Target, the bacterial metallothiol transferase FosB: MTIELDHTIVPSRSQVKSAKLLAELLGVSWAEKSVGPFSPVYINSGLTLDFQETDEEFPIYHVCFRVTEDEFDTILDRIKAAGIKYRSTLRGRMDMQINTAFGGRMIYWNEPDGHQWEMLTVSYARQES

Starting design, an 85-residue minibinder: SLAERLLDRAAEFAKKYRKTREERYRDEAERVLIELAKEILREQGRDASNVTIDPDDFDWFITLAGSGLFESKEEALRFVADLNN

This is the structural model for those sequences.
């Protein structure tokens, strides 16, 4: 193992609110502030999302989380309980459907700044021979 | 077409909203999007007198159109047409 993505910055209008929401939906740890100026969400032992509050214009990010079947169920329940709409397609309306076309389950939802979150149980971005 | 001009106008307000965060541009985008949805219904011969848009679908339209994420005008028009279902 030679290269790992250790962290990346997600721009936000409210870093604490953004980090808290994602962390609570995923069921992972987060903090209001770490050593730096950001609010971290600890996705797993090797990856952190650092939310950075800014008044500047920023692009829409798309981040996909690969989860287990049990995690999918739990996270989807939290999304529903929060009143968050979700969709089965990359750019369709909020159809509240689960996509099963790629060998597992997958959905998209958006957070308040418009960033696109996705979760799936079977990766379609990588194939094993 | 009128639908394409309305789409362009709604997208323009969506882009202004994302750049400035001023609510007046969000409000204008919504007004124009409702008119676009009505125009699509009229083109289909359907009743256009009472059109509302689910707030979550509207926010998603703002994101898609405001950030240039639709791949074509046809995709964007299809998205708006689906709001009427």
């Amino acid at each position: 193992m030679t290269i790992e993505l250790d962290h990346t910055i997600v721009p936000s209008r409210s870093q604490v609110k953004s980090a808290k929401l994602l962390a609570e939906l995923l069921g992972v740890s987060w903090a209001e502030k770490s050593v730096g100026p950001f609010s971290p969400v600890y996705i797993n032992s090797g990856l952190t999302l650092d939310f950075q509050e800014t008044d500047e214009e920023f692009p829409i990010y798309h981040v996909c989380f690969r989860v287990t079947e049990d995690e999918f169920d739990t996270i989807l329940d939290r999304i529903k309980a929060a009143g968050i709409k979700y969709r089965s397609t990359l750019r369709g309306r909020m159809d509240m459907q689960i996509n099963t076309a790629f060998g597992g389950r997958m959905i998209y939802w958006n957070e308040p700044d418009g960033h696109q979150w996705e979760m799936l149980t079977v990766s379609y971005a990588r194939q094993e021979s | 077409s009128l639908a394409e001009r309305l789409l362009d106008r709604a997208a323009e307000f969506a882009k202004k909203y994302r750049k400035t965060r001023e609510e007046r541009y969000r409000d204008e985008a919504e007004r124009v999007l409702i008119e676009l949805a009505k125009e699509i219904l009229r083109e289909q011969g359907r009743d256009a007198s009472n059109v509302t848009i689910d707030p979550d679908d509207f926010d998603w339209f703002i994101t898609l159109a405001g950030s240039g994420l639709f791949e074509s005008k046809e995709e964007a028009l299809r998205f708006v047409a689906d709001l009427n279902n």

The site consisted mostly of target loops. A basic stretch containing K85, R87, R91, G92, R93 and M94 faced binder helices 3 and 4 and the loop between them. Helix 3 also met the target's I60 and its strand residues N110, G114 and Q116, while helix 1 and the following loop reached target R13, E57, I60 and D113. All structures and binding outcomes described here were computed, and none was measured.

## Variant 1: W60A/L64D

In binder helix 3, W60 lay against target R87, R91, M94, N110 and Q116 and hydrogen-bonded to the G92 backbone, while L64 touched R91. The double substitution was much less likely to bind, by the model, and was dropped. A60 kept only the M94 contact. D64 gained a salt bridge to target R87 and a hydrogen bond to the G92 backbone, which apparently did not make up for the lost interactions.

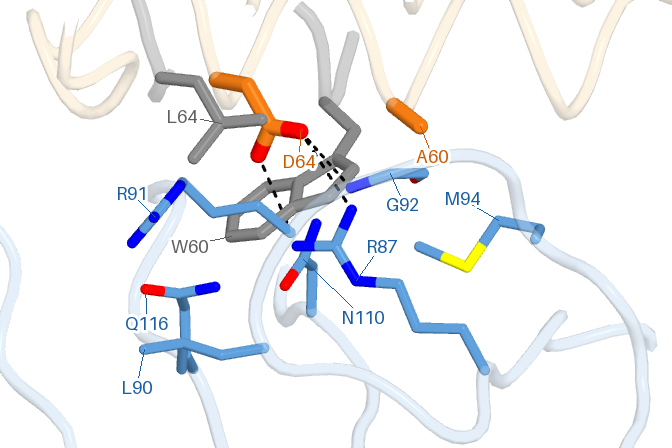
W60A/L64D near target R87, R91, G92 and M94, with old side chains gray, new ones orange and target residues blue. Only one of the repeated predictions is pictured each time, with dashes for its possible hydrogen bonds; a bond that most other predictions lack is treated as absent in the text.

## Variant 2: W60N/F79Y

W60 was replaced again, together with helix 4 residue F79, which rested on target G92 and R93. The model rated this variant more likely to bind, and it became the working design. N60 preserved the G92 backbone hydrogen bond and the M94 contact and added a hydrogen bond to target N110, while Y79 retained the contacts of F79. A compact amide may suit these polar partners, although neither substitution was tested alone.

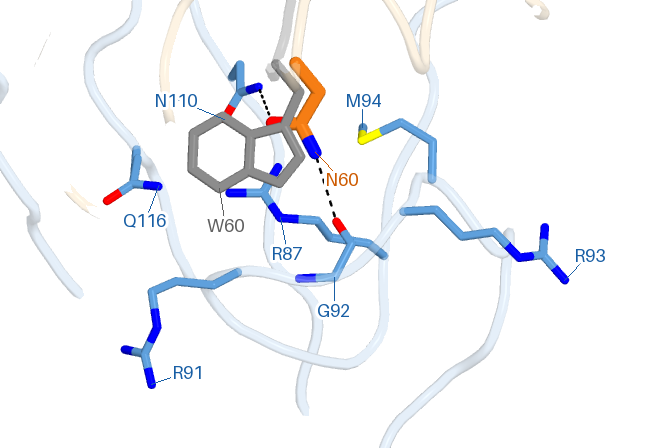
W60N beside target G92, M94 and N110.

## Variant 3: Y79V/D82E

On helix 4, Y79 covered target G92 and R93, and D82 only grazed R93. Predicted binding became far less likely than for the working design. V79 merely brushed target R91, and E82 remained marginal, suggesting that valine was too short to replace the ring.

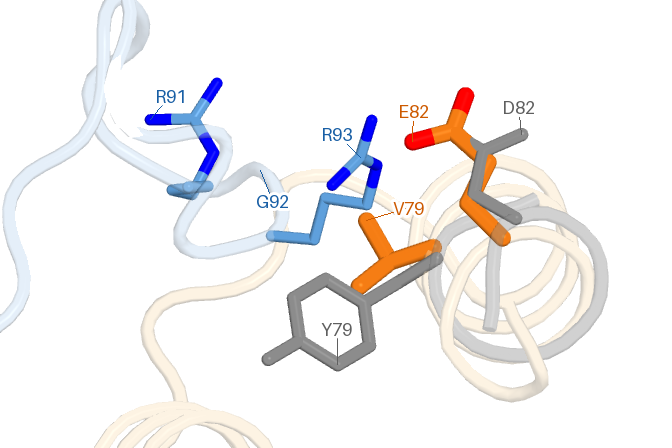
Y79V/D82E with target R91, G92 and R93.

## Variant 4: L64E/Y79E

Glutamates replaced L64, which touched target R91, and Y79, which lay over G92 and R93. This variant was less likely to bind, by the model. Both new residues hydrogen-bonded to the G92 backbone, but position 79 lost its R93 contact. Even beside a basic loop, added negative charge seemed a poor exchange for nonpolar packing.

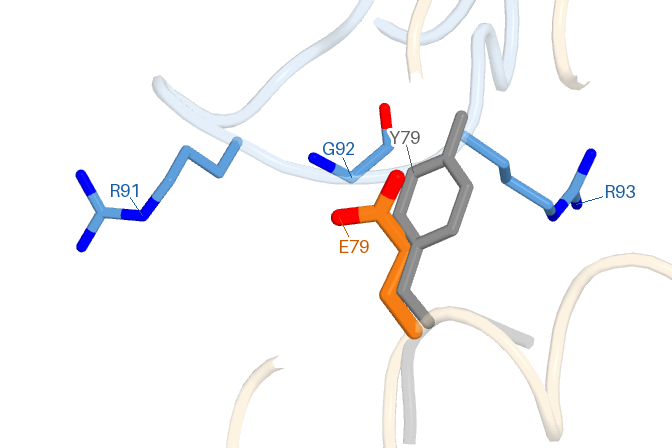
Y79E next to target R91, G92 and R93.

## Variant 5: S67D/E75I/Y79L/L83K

Binder E75 formed a salt bridge with target R91, and Y79 sat on G92 and R93. S67 and L83 lightly touched target I60 and R93, respectively. The model found binding much less likely and could not place the binder reliably. Losing both the salt bridge and the ring was a plausible cause, but the four effects could not be separated.

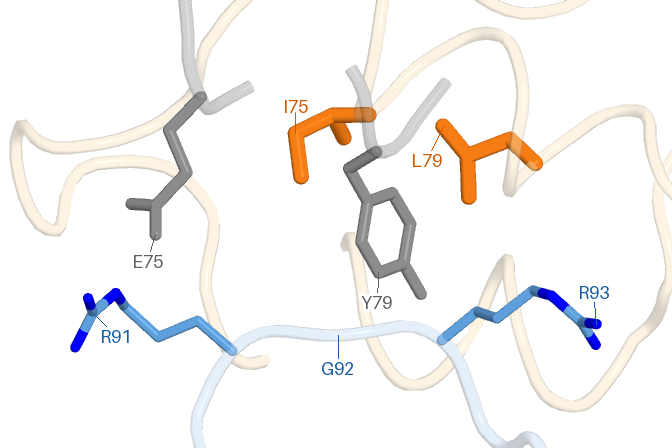
Y79L and E75I, laid onto the earlier design's pose, near target R91, G92 and R93.

## Variant 6: R18Q/D57L

R18 in helix 1 contacted target I60 and hydrogen-bonded to the D113 backbone, while binder D57 in helix 3 bonded to the backbone of target M94. With both replaced, the design was predicted to be far less likely to bind. No dependable arrangement emerged. Leucine has no side-chain hydrogen-bonding group and glutamine is shorter than arginine, so both backbone attachments may have been lost.

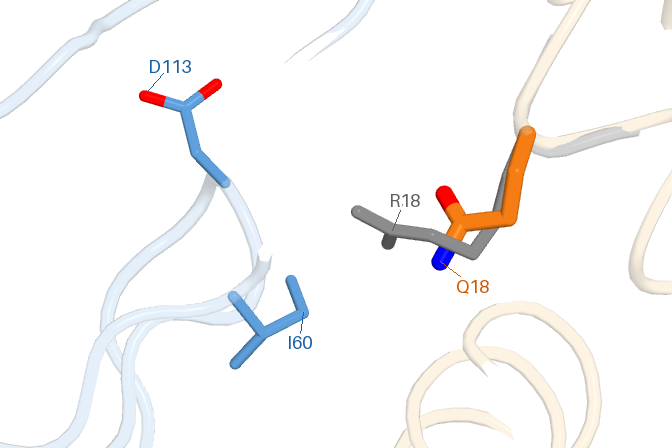
R18Q superimposed on the earlier design's pose, with target I60 and D113.

## Variant 7: L69M/F70Y/E71R/D82H

In the binder loop after helix 3, L69 touched target I60, F70 skimmed R91 and E71 paired with the charge of R91. D82 lay at the edge of target R93. Binding was much less likely in the model, which left the binder's position uncertain. E71R might have turned attraction to R91 into repulsion, though the other substitutions could have contributed.

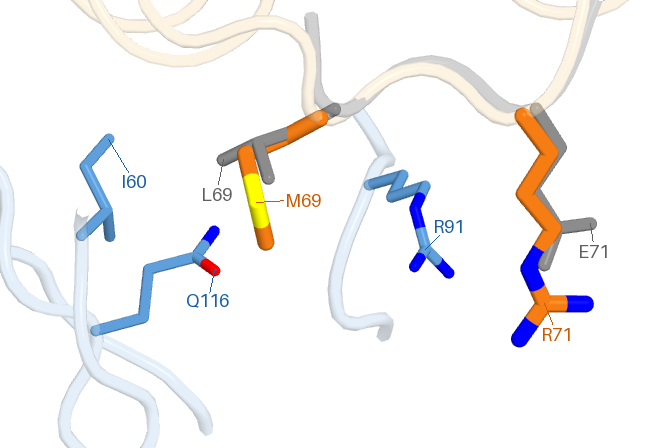
L69M and E71R with target I60, R91 and Q116.

## Variant 8: E12A/R21F/K38R/N84L

Binder R21, in the loop after helix 1, sat near the like-charged target R13, whereas E12, K38 and N84 made no consistent target contact. By the model, this variant was more likely to bind, and all four substitutions entered the working design. F21 lay against target R13 and F58, and the other three still lacked stable contacts. Replacing charge repulsion with aromatic packing was the likeliest explanation, although R21F was not isolated.

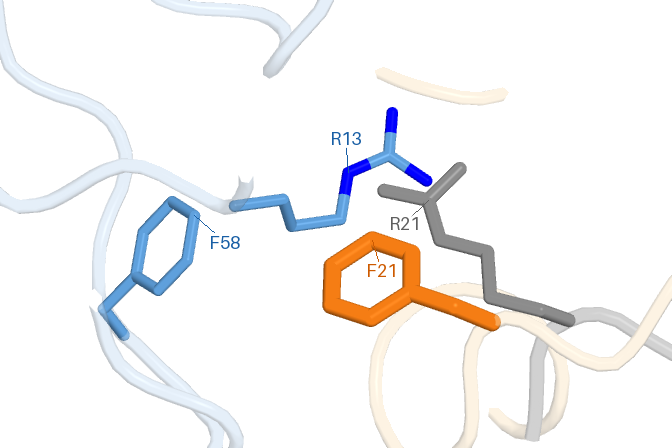
R21F beside target R13 and F58.

## Variant 9: L69G/E71Y

Loop residues L69 and E71 supplied packing against target I60 and a salt bridge to R91, respectively. Their replacement made predicted binding far less likely. Y71 still touched and hydrogen-bonded to R91, but without a charge, and G69 lost I60. Glycine may also have made the loop more flexible.

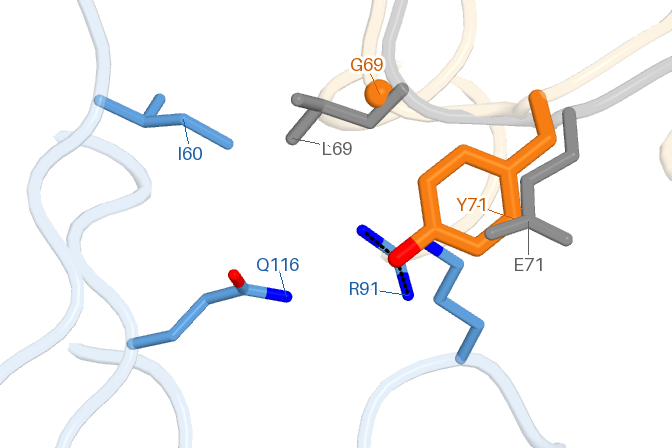
L69G/E71Y near target I60, R91 and Q116.

## Variant 10: E71R/E75Q

Binder E71 and E75 both formed salt bridges with target R91. The model judged the variant less likely to bind. Both new side chains still touched R91, and the binder's L69 backbone gained a hydrogen bond to it. The decline probably reflected the missing salt bridges and the positive charge of R71 close to R91.

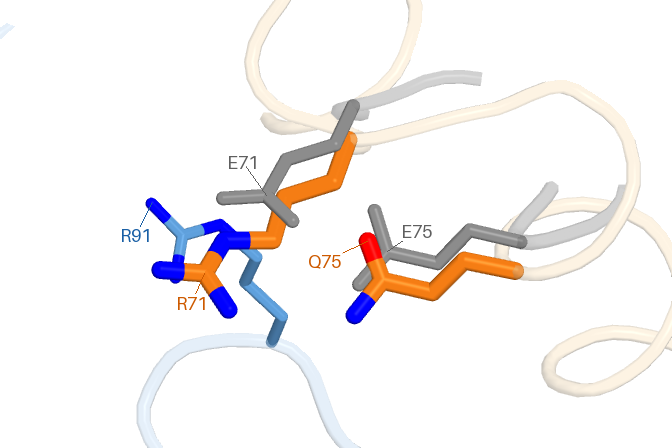
E71R/E75Q around target R91.

## Variant 11: F70E/Y79A

F70 made only glancing contact with target R91, while Y79 covered G92 and R93. This pair of substitutions left the design much less likely to bind, by the model, with no trustworthy placement. The result fitted a need for a ring at position 79, though F70 may also have supported the binder's own fold.

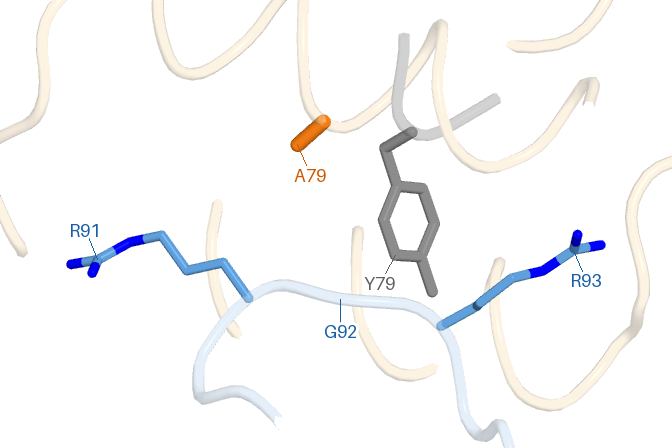
Y79A with target R91, G92 and R93.

## Variant 12: E75S/D82E

In helix 4, E75 was paired with target R91, and D82 scarcely reached R93. Computed binding became less likely. S75 had no persistent target contact, and E82 stayed as peripheral as D82, so the lost salt bridge was the more probable cause.

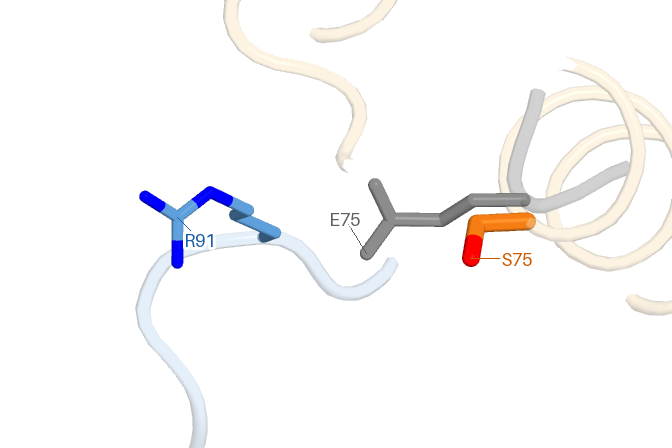
E75S beside target R91.

## Variant 13: R18Y/E71Q

In the working design, R18 hydrogen-bonded to the backbone of target D113, and E71 formed a salt bridge with R91. The variant was far less likely to bind according to the model, and its contacts could not be assigned. Removing charged side chains from two separate parts of the interface may have loosened both.

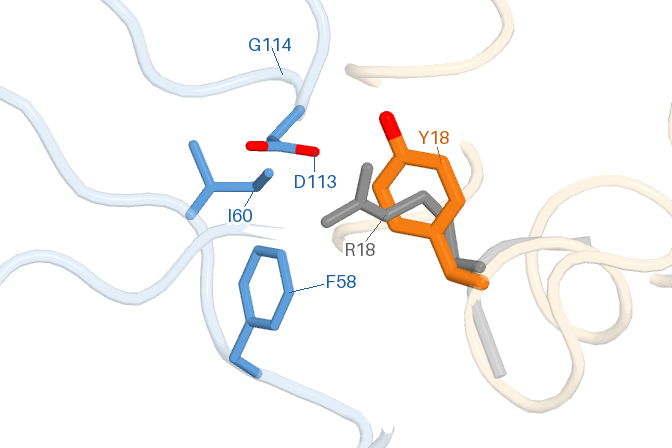
R18Y overlaid on the earlier design's pose, near target F58, I60, D113 and G114.

## Variant 14: R18F/E75D/Y79V/L83A

Binder R18 held the target D113 backbone. On helix 4, E75 paired with target R91, Y79 lay on G92 and R93, and L83 by now rested against R93. The prediction made binding much less likely and gave no reliable geometry. Phenylalanine cannot supply arginine's side-chain hydrogen bonds, and the three shortened helix 4 residues may have fallen short of the target loop.

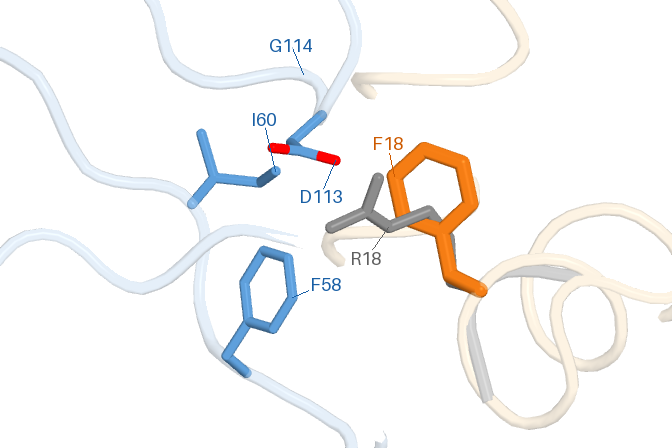
R18F placed on the earlier design's pose, with target F58, I60, D113 and G114.

## Variant 15: F21W/T63I

Binder F21 touched target R13 and F58, and T63 in helix 3 touched target I60 and G114. This variant was more likely to bind, by the model, and became the working design. I63 kept both contacts and also reached target N110, and binder S67 settled against I60. W21 retained R13 but not F58, and a salt bridge between binder D54 and target K85 disappeared. Fuller nonpolar packing at position 63 may have outweighed these losses, but the two substitutions were not separated.

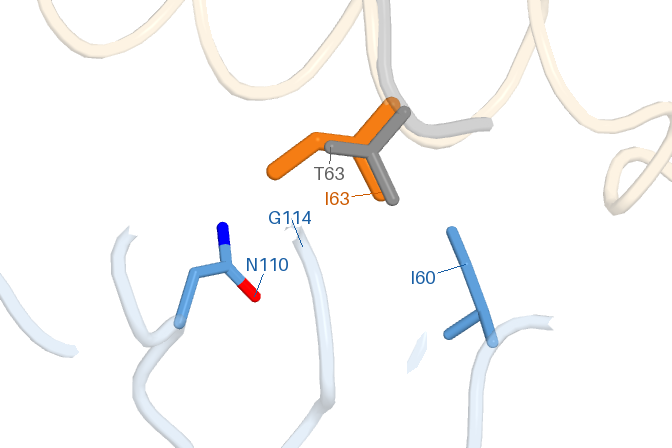
T63I among target I60, N110 and G114.

## Variant 16: N60K/E71F

Binder N60 hydrogen-bonded to target N110 and the G92 backbone and touched M94, while E71 paired with R91. The model scored binding as far less likely and found no well-defined placement. Lysine brought positive charge toward an arginine-rich loop and phenylalanine removed a salt bridge, and either could have been responsible.

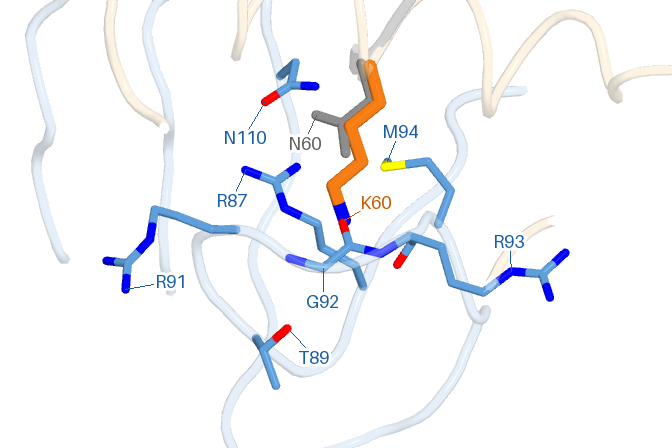
N60K laid onto the earlier design's pose, near target R87, R91, G92, M94 and N110.

## Resulting design

The best design was variant 15, which carried E12A/R21W/K38R/W60N/T63I/F79Y/N84L and was predicted to be much more likely to bind than the starting design.

Final sequence: SLAERLLDRAAAFAKKYRKTWEERYRDEAERVLIELAREILREQGRDASNVTIDPDDFDNFIILAGSGLFESKEEALRYVADLLN

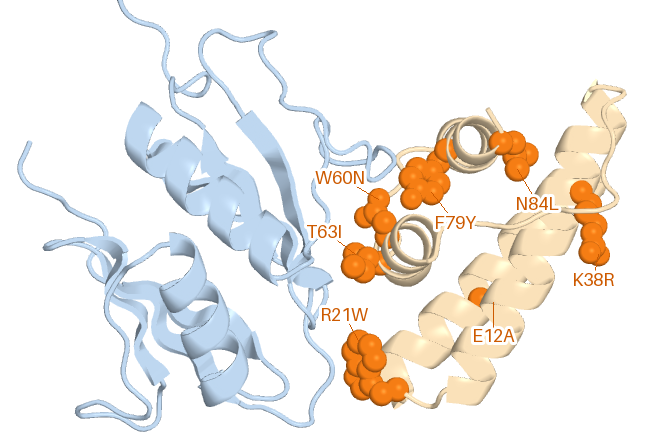
The final complex, with the target pale blue, the binder pale orange and side chains that differ from the start as orange spheres.

Because every variant combined substitutions, preferences at single positions remained inferences. Along the target's basic loop, the predictions favored glutamates at binder positions 71 and 75 to pair with R91, an aromatic ring at 79 over G92 and R93, and a neutral hydrogen-bonding residue such as asparagine at 60 to meet G92 and N110. Binder L64 added packing on R91, and D57 held the M94 backbone. D56, which was never varied, paired with target K85.

Elsewhere, they favored nonpolar side chains at binder positions 63 and 69 around target I60, arginine at 18 to reach the D113 backbone, and an aromatic residue at 21 beside target R13. They disfavored positive charge at binder positions 21, 60 and 71, loss of the ring at 79, and removal of the acidic partners of R91. Replacing packing residues 64 and 79 with acids was also disfavored, despite the positive charge of the nearby target loop.